Side-chain replacements in a nanobody against a Glycomyces sulfotransferase family protein

The target is a sulfotransferase family protein from Glycomyces: MRVFVLSTGRCGSVTFSTACGYLSNFSAGHESRYKLVGDERFAFPDEHIEVDNRLTWFLGRLAREYDGTEVLYVHLRRDPEAVAQSFLRRWGGPQKASIIRAYAHGMLQRGAEWPEERRIEVCRDYVETVNTNIEAFIARRPSMTIWLDQAADRFPLFLDRIGAEGDLEAAVGEFQTVHNASV

The starting binder is a nanobody, numbered sequentially along its chain: QVQLVESGGGLVQPGGSLRLSCAASGRSFDDYFMNWVRQPPGKGLEWVSGISPDGDEDVYADSVEGRFTIIRDNDKKMVYLQMTSLKTEDTAVYYCAKDTSLLRSRLLSSISEGQGTQVTVSS

Modelled complex:
């Protein structure tokens, strides 16, 4: 079985992948193939959980590789306004690499820098676009949706659904001690 | 074989700010999660913050959430910890550590004998 955890980013993907690292019958990765191109980007091992926020740009490639196989898609979600505000802070922050800036200038094709007062509109548009695309993709596929604020209660149900083995107490405990990027 | 060199520590008053730096050497820096851990006086190592290889996901311990920001520059092979609203309990030696896995307990047990950088928060 392969599991793909899909999100906008800023929804607890690192916590989710860390928790999956306590399992003994699955390998877990966080964006483990993000630098690869071509078919190698999508050549994930069997019995593997991949948490990759960038896969939302490659949903048709996932369908081509894994439709008809034993696969589960997890939509990891957070309050969309909180996510948009988190991306807004990264846009103006010191971190150079940013998916939101790639969306704003690459996907929306704006040559000039977005005015600061309009950047929140772009962040909301990114969040809506990505979540809508994931929802449409998983609507007729084996899937689960997990909201970050319910993850401690919902993650055990995910573990049961995939038949997870290992240090399950440590895995669930991961959602009690780590915060995603500051609001 | 690969070295991580911490710098930027010092003496600062409560409520103050400080930026720590970590210079990495070697190849494949952008394949690793990068972390800050700290050792308070007379206490064990405690994980502070981590950042994904591409820099898009950052996570924080409860004790520093909203006050600290981890940043990476893969072109310069640097990791930073921007600290604000510093408290006396933030006094520690700070270390950076690379990890290919997110098992934080394993990370803490595998911290090398690096020198770290001392942060002292005192009036």
């Amino acid at each position: 079985m392969r599991v793909f955890v899909l999100s906008t980013g800023r929804c607890g993907s690192v916590t989710f992948s860390t928790a999956c690292g306590y399992l003994s019958n699955f390998s877990a990765g966080h964006e483990s193939r993000y630098k690869l191109v071509g078919d190698e980007r999508f050549a994930f091992p069997d019995e593997h959980i991949e948490v990759d926020n960038r896969l939302t740009w490659f949903l048709g490639r996932l369908a081509r590789e894994y439709d008809g196989t034993e696969v589960l898609y997890v939509h990891l979600r957070r309050d969309p306004e909180a996510v948009a505000q988190s991306f807004l802070r990264r846009w103006g922050g010191p971190q150079k690499a940013s998916i939101i800036r790639a969306y704003a200038h690459g996907m929306l094709q704006r040559g000039a820098e977005w005015p600061e007062e309009r950047r929140i509109e772009v962040c909301r548009d990114y969040v809506e676009t990505v979540n809508t695309n994931i929802e449409a993709f998983i609507a007729r596929r084996p899937s689960m949706t997990i909201w970050l604020d319910q993850a401690a209660d919902r993650f055990p149900l995910f573990l049961d659904r995939i038949g997870a083995e290992g240090d399950l107490e440590a895995a669930v405990g991961e959602f009690q001690t780590v915060h995603n990027a500051s609001v | 074989q690969v070295q991580l060199v911490e710098s930027g520590g010092g003496l600062v008053q409560p409520g103050g700010s400080l930026r720590l730096s970590c210079a990495a050497s070697g190849r494949s820096f952008d394949d690793y999660f990068m972390n800050w851990v700290r050792q308070p006086p007379g206490k064990g190592l405690e994980w502070v913050s981590g950042i994904s290889p591409d820099g898009d996901e950052d996570v924080y311990a409860d004790s520093v959430e909203g006050r600290f920001t981890i940043i990476r520059d893969n072109d310069k092979k640097m990791v930073y910890l921007q600290m604000t609203s510093l408290k006396t309990e933030d006094t520690a030696v700070y270390y950076c550590a690379k990890d290919t896995s997110l098992l934080r307990s394993r990370l803490l047990s595998s911290i090398s004998e690096g020198q770290g950088t001392q942060v002292t928060v005192s009036s």

Every structure and binding outcome here is computed, not measured.

1. Problem: The first variant replaces E with T at position 57. Binder E57 lies against target G9, R10, V14 and H30, and hydrogen bonds to target N53 and the R10 backbone. How does it stack up against the starting design on binding? Solution: Behind it, by prediction, so the start remains the running best. T57 keeps only the contact with target V14. Threonine is probably too short to reach the glutamate's polar partners.

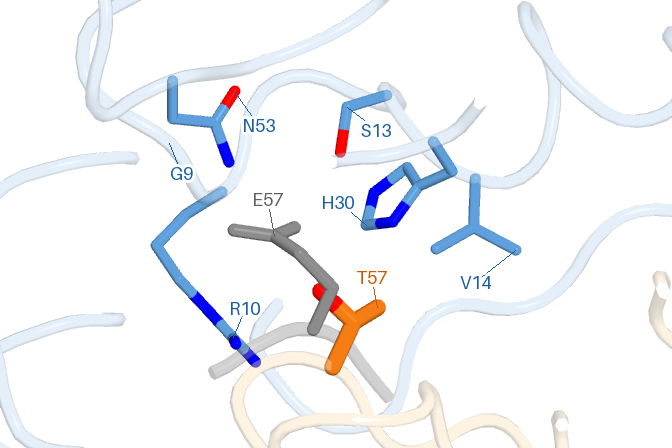
E to T at position 57, with the old side chain gray, the new one orange, and target G9, R10, V14, H30 and N53 blue. Here and below, any dashes link polar atoms that lie close in one sampled model; the text counts only contacts that most of the models share.

2. Problem: The replacement is F to D at position 29, where the binder has no lasting contact with the target. What happens to binding? Solution: It is predicted to stay about the same, and the replacement is dropped. D29 also makes no steady contact, which may explain why so different a side chain matters so little.

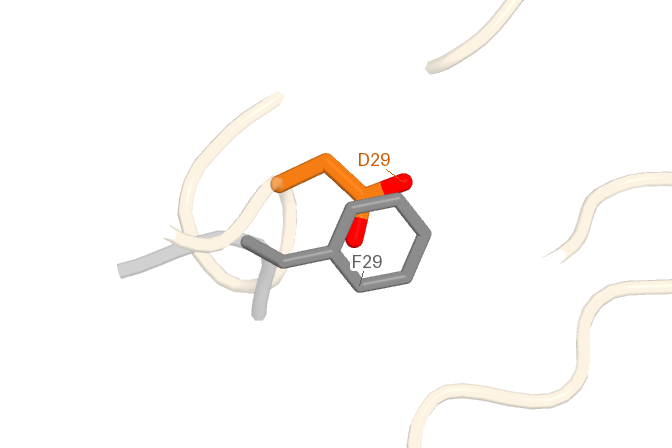
F to D at position 29, with no target residue near enough to draw.

3. Problem: This variant combines D to Q at position 58 with V to Y at position 59. Binder D58 forms salt bridges with target R10 and R90 and a backbone hydrogen bond with A181, while binder V59 touches target V14, V178 and N180. What's the binding verdict? Solution: Unfavorable, with much weaker predicted binding, so neither is kept. The model cannot place this binder reliably. Lost charge pairing or crowding by tyrosine could be responsible, but the two cannot be separated.

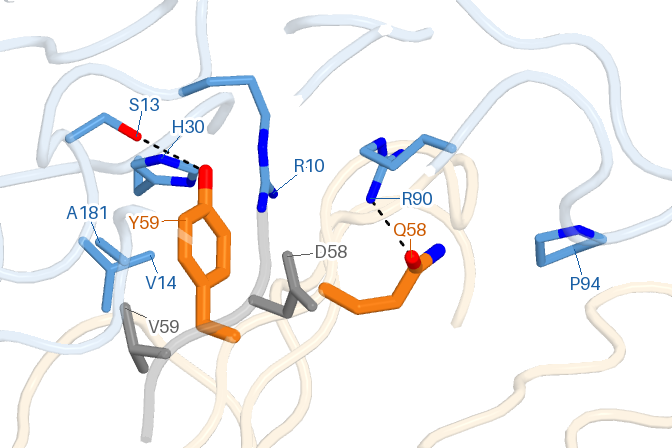
D to Q at position 58 and V to Y at position 59, with target R10, V14, R90 and A181.

4. Problem: S to D at position 28 comes with S to L at position 101. Neither serine touches the target consistently. What consequence does the pair have for binding? Solution: Predicted binding becomes stronger, and both replacements enter the running best. L101 settles against target S17, A28 and G29, while binder D28 finds no steady partner. Surface burial by leucine is a plausible reason, although neither replacement is tested alone.

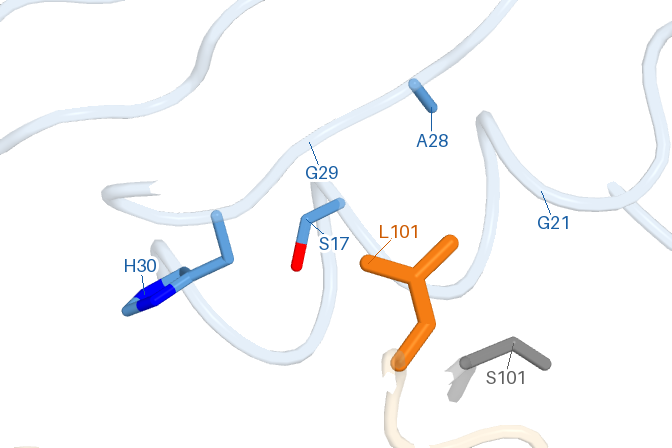
S to L at position 101, with target S17, G21, A28, G29 and H30.

5. Problem: Binder D54 touches target Y34 and forms a salt bridge with target R54, but also sits near the negative charge of target E31. Is the binder improved by D to S at position 54? Solution: It appears so in the prediction, and this becomes the running best. S54 keeps the Y34 contact and hydrogen bonds to target E31 through both backbone and side chain. Binder S52 now bonds to E31 as well. Trading repulsion for hydrogen bonds seems to outweigh the lost salt bridge.

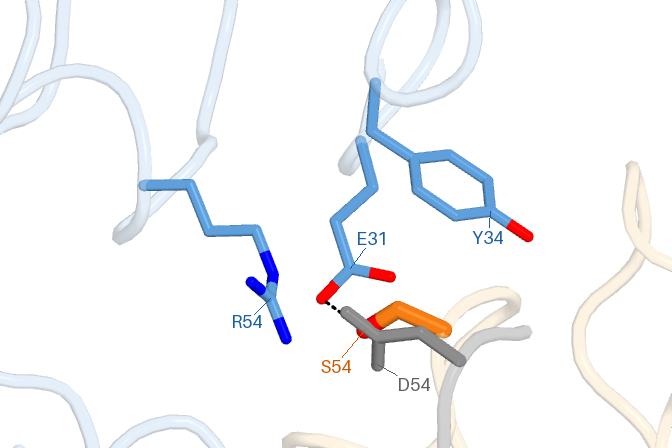
D to S at position 54, with target E31, Y34 and R54.

6. Problem: Next is S to E at position 54, replacing the serine that bonds to target E31 and touches Y34. How does this variant stack up against the running best? Solution: Its predicted binding falls behind, so serine stays. E54 touches target E31 and Y34, but the hydrogen bonds to E31 from binder positions 52 and 54 disappear. Putting an acid back beside E31 probably restores the repulsion.

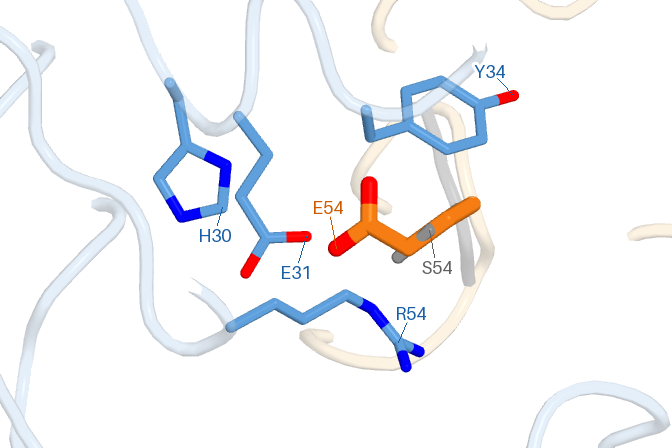
S to E at position 54, with target H30, E31, Y34 and R54.

7. Problem: M to I at position 34 now accompanies S to E at position 54. Binder M34 has no stable target contact, while S54 engages target E31 and Y34. What happens to binding? Solution: It is expected to go down sharply, and both are discarded. E54 gains a salt bridge with target R54, but again lies near E31 without the serine's hydrogen bonds. The larger loss than in variant 6 suggests an added cost from I34. It makes no steady target contact, so the reason is unclear.

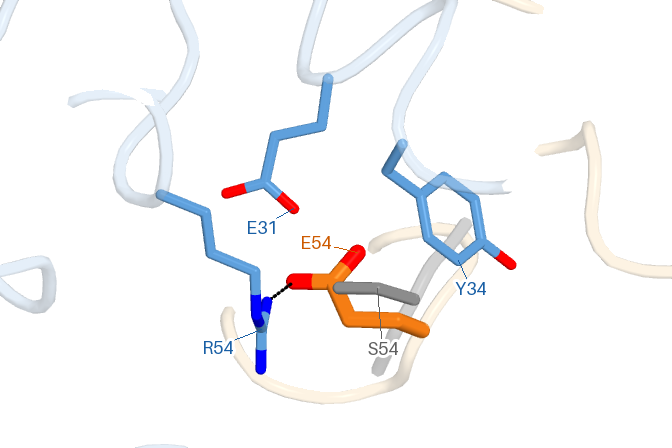
S to E at position 54 in the paired variant, with target E31, Y34 and R54.

8. Problem: Binder L101 rests on target S17, A28 and G29. What's the binding verdict on L to W at position 101? Solution: Unfavorable, with weaker modelled binding, so leucine stays. W101 keeps those neighbors and adds target T18 and G21, but binder S52 loses its hydrogen bond to target E31. The bulky ring may shift the binder enough to cancel the benefit of touching more surface.

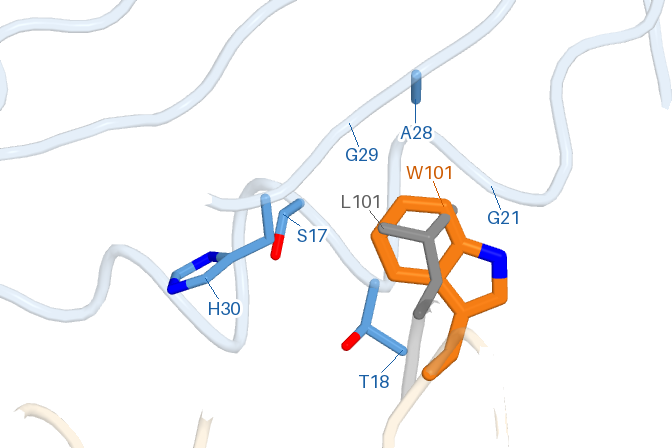
L to W at position 101, with target S17, T18, G21, A28 and G29.

9. Problem: This variant has S to L at position 52 and P to Q at position 53. Binder S52 hydrogen bonds to target E31, while binder P53 touches target E31 and Y34 and bonds to Y34 through its backbone. What consequence follows for binding? Solution: Computed binding becomes far weaker, and neither is kept. L52 lies against target H30 and E31, and Q53 touches Y34 and bonds to the H30 backbone. Leucine cannot supply the serine's hydrogen bond, and binder S54 loses its backbone bond to E31. Either replacement could be disturbing this polar network.

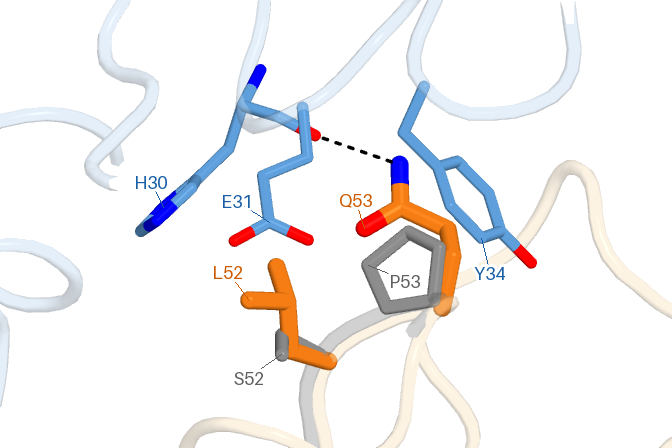
S to L at position 52 and P to Q at position 53, with target H30, E31 and Y34.

10. Problem: Binder E57 touches target G9 and V14 and hydrogen bonds to target N53 and the R10 backbone. Is the binder improved by E to L at position 57? Solution: It appears not, as predicted binding worsens greatly, and glutamate stays. L57 touches target V14 and H30 but makes neither hydrogen bond, and binder D56 and D58 lose links to target R10. Together with variant 1, this suggests that the site needs both reach and a polar tip.

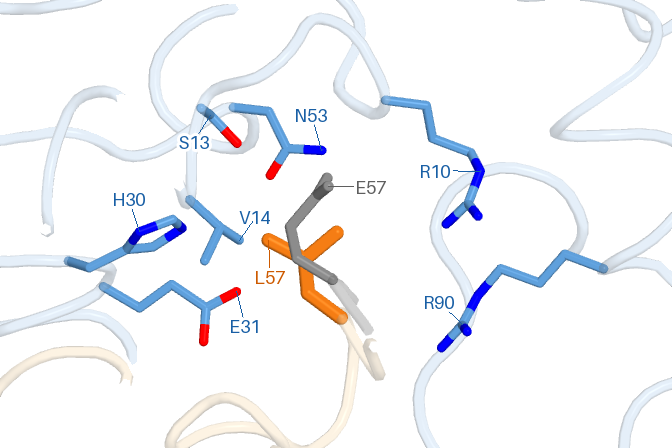
E to L at position 57, with target R10, V14, H30 and N53.

11. Problem: G to N at position 55 is paired with D to Q at position 58. The binder's G55 backbone bonds to target R90, and D58 forms salt bridges with target R10 and R90. How does this variant compare with the running best? Solution: It is predicted to trail far behind and is set aside. N55 keeps the backbone bond and touches target Q95, while Q58 offers only a hydrogen bond to R10. Losing the charge beside two arginines is a likely cost, consistent with variant 3, though losing the flexible glycine may also matter.

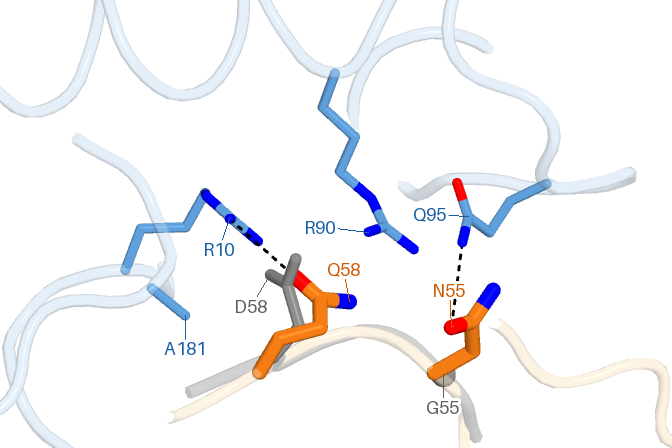
G to N at position 55 and D to Q at position 58, with target R10, R90, Q95 and A181.

12. Problem: The replacement is S to R at position 54, where serine bonds to target E31 and rests against Y34. What happens to binding? Solution: It is predicted to drop steeply, so serine remains. The new arginine forms a salt bridge with target E31 and touches Y34, but it also meets the positive charge of the target's own R54. The hydrogen bonds from both binder serines to E31 are lost. With opposite target charges so close together, either charge at this position probably meets some repulsion.

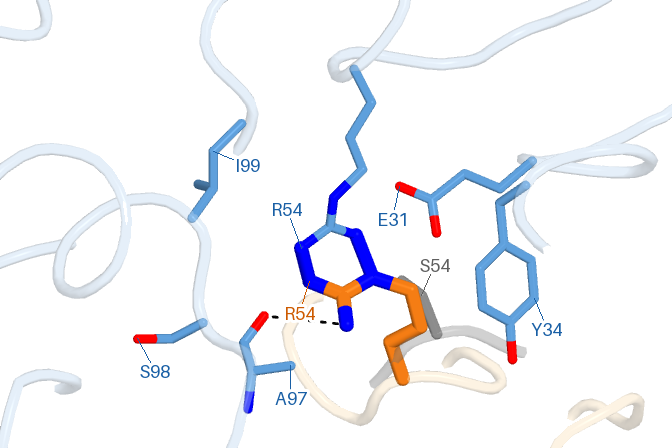
S to R at position 54, with target E31, Y34, R54 and A97.

13. Problem: Binder L103 lies against target T18, G21 and Y22. What's the binding verdict on L to N at position 103? Solution: Favorable, with stronger predicted binding, and N103 joins the running best. It only grazes target T18 and Y22, while elsewhere binder E65 gains a hydrogen bond to the backbone of target V183. A smaller polar residue may let the binder settle differently, but the contacts do not clearly explain the gain.

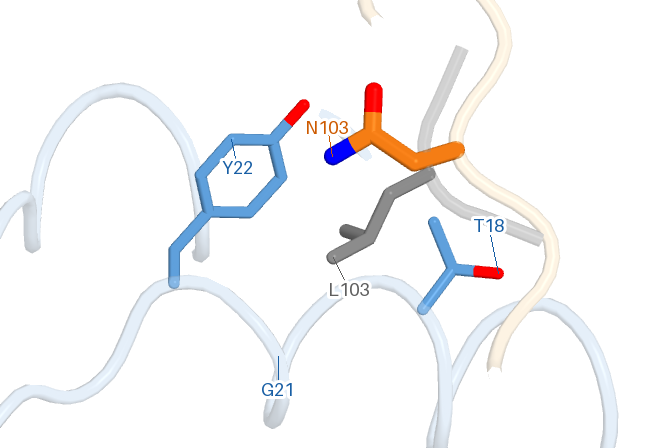
L to N at position 103, with target T18, G21 and Y22.

14. Problem: S to F at position 54 comes with L to Y at position 101. Binder S54 engages target E31 and Y34, and L101 now rests on target A28, G29 and H30. What consequence does the pair have for binding? Solution: Modelled binding becomes much weaker, and neither is carried forward. F54 touches target Y34, R54 and A97 but gives up the bonds to E31. Y101 only skims target S17, G21, A28 and G29. Lost hydrogen bonds and looser packing may both contribute.

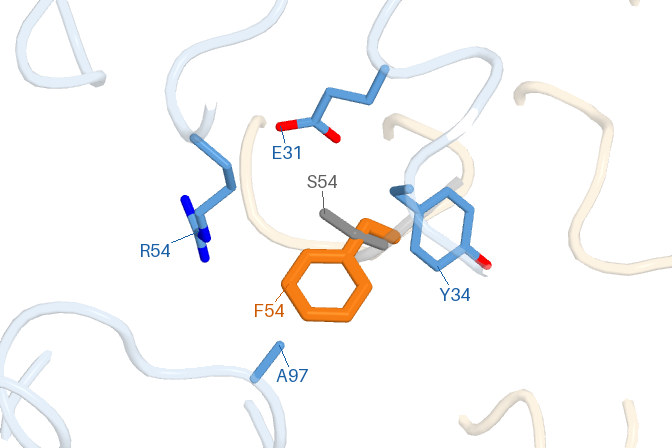
S to F at position 54, with target E31, Y34, R54 and A97.

15. Problem: Binder S52 hydrogen bonds to target E31. Binder D58 pairs with the charges of target R10 and R90, and its backbone bonds to target R10 and S182. Is the binder improved by S to R at position 52 with D to P at position 58? Solution: It appears not, as predicted binding is far worse, and the running best stands. No reliable bound arrangement emerges. Arginine may be too large here, and proline removes both a charge and a backbone hydrogen-bond donor, but neither can be singled out.

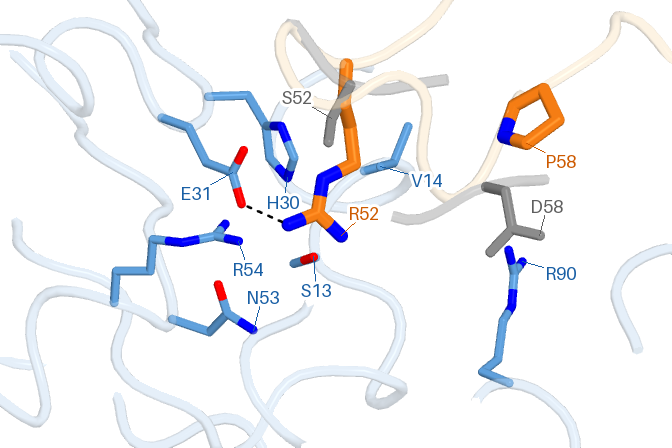
S to R at position 52 and D to P at position 58, with target H30, E31, R54 and R90.

16. Problem: L to H at position 101 replaces the leucine resting on target A28, G29 and H30. How does this variant stack up against the running best? Solution: Behind it in predicted binding, so leucine is retained. H101 merely brushes target G21, and binder L102 shifts from target V14 and T18 toward A28 and G29. The more polar, rigid ring seems a poorer fit for this patch.

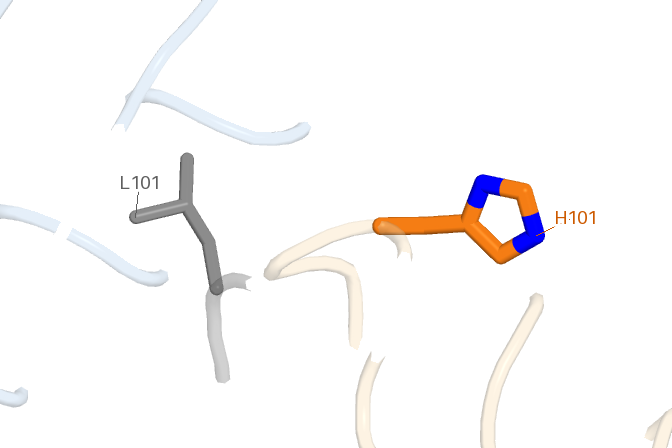
L to H at position 101, with the old binder overlaid on the new pose and no target residue near enough to draw.

17. Problem: The replacement is T to R at position 100, where threonine makes no persistent target contact. What happens to binding? Solution: It is expected to stay roughly put, and threonine is kept. R100 finds no steady partner either, which probably explains the lack of effect.

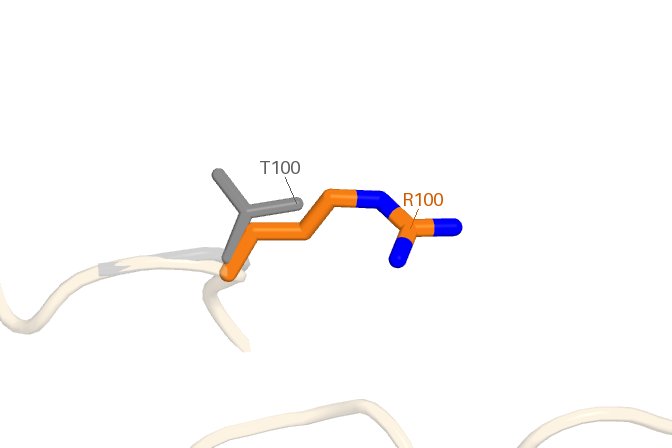
T to R at position 100, with no target residue near enough to draw.

The best design overall is variant 13: QVQLVESGGGLVQPGGSLRLSCAASGRDFDDYFMNWVRQPPGKGLEWVSGISPSGDEDVYADSVEGRFTIIRDNDKKMVYLQMTSLKTEDTAVYYCAKDTLLNRSRLLSSISEGQGTQVTVSS

It carries S to D at position 28, D to S at position 54, S to L at position 101 and L to N at position 103. Its predicted binding is far better than that of the start, and its interface is modelled with confidence.

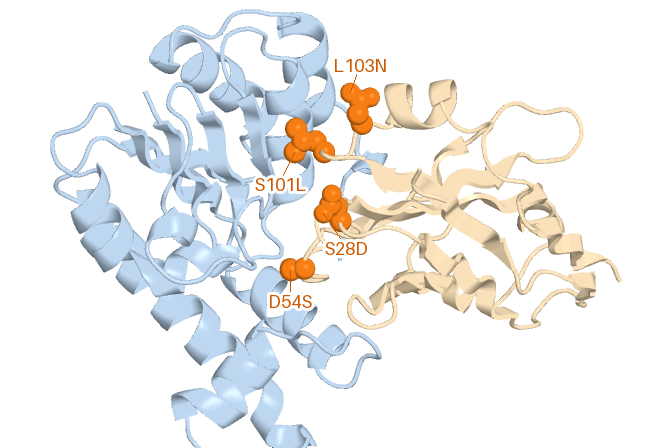
The final complex, with the target pale blue, the binder pale orange and the side chains that differ from the start as orange spheres.

The predictions favor a binder whose positions 52 to 58 match the target's polar groups closely. Small hydrogen-bonding side chains, S52 and S54, suit target E31, with binder P53 against target Y34. Position 57 favors glutamate, which reaches target R10 and N53. Position 58 appears to favor aspartate for target R10 and R90, although it is only ever replaced alongside another residue.

At binder position 101 the predictions favor a medium-sized aliphatic side chain, leucine, against target A28, G29 and H30, and at position 103 they prefer asparagine to leucine. Salt bridges from binder D30 and D31 to target K35, and from binder R104 to target E174, are also modelled but remain untested. The changes to avoid are charge or bulk at position 54, a short or nonpolar side chain at 57, rings at 101 and, less certainly, large residues at 52 or loss of the acid at 58.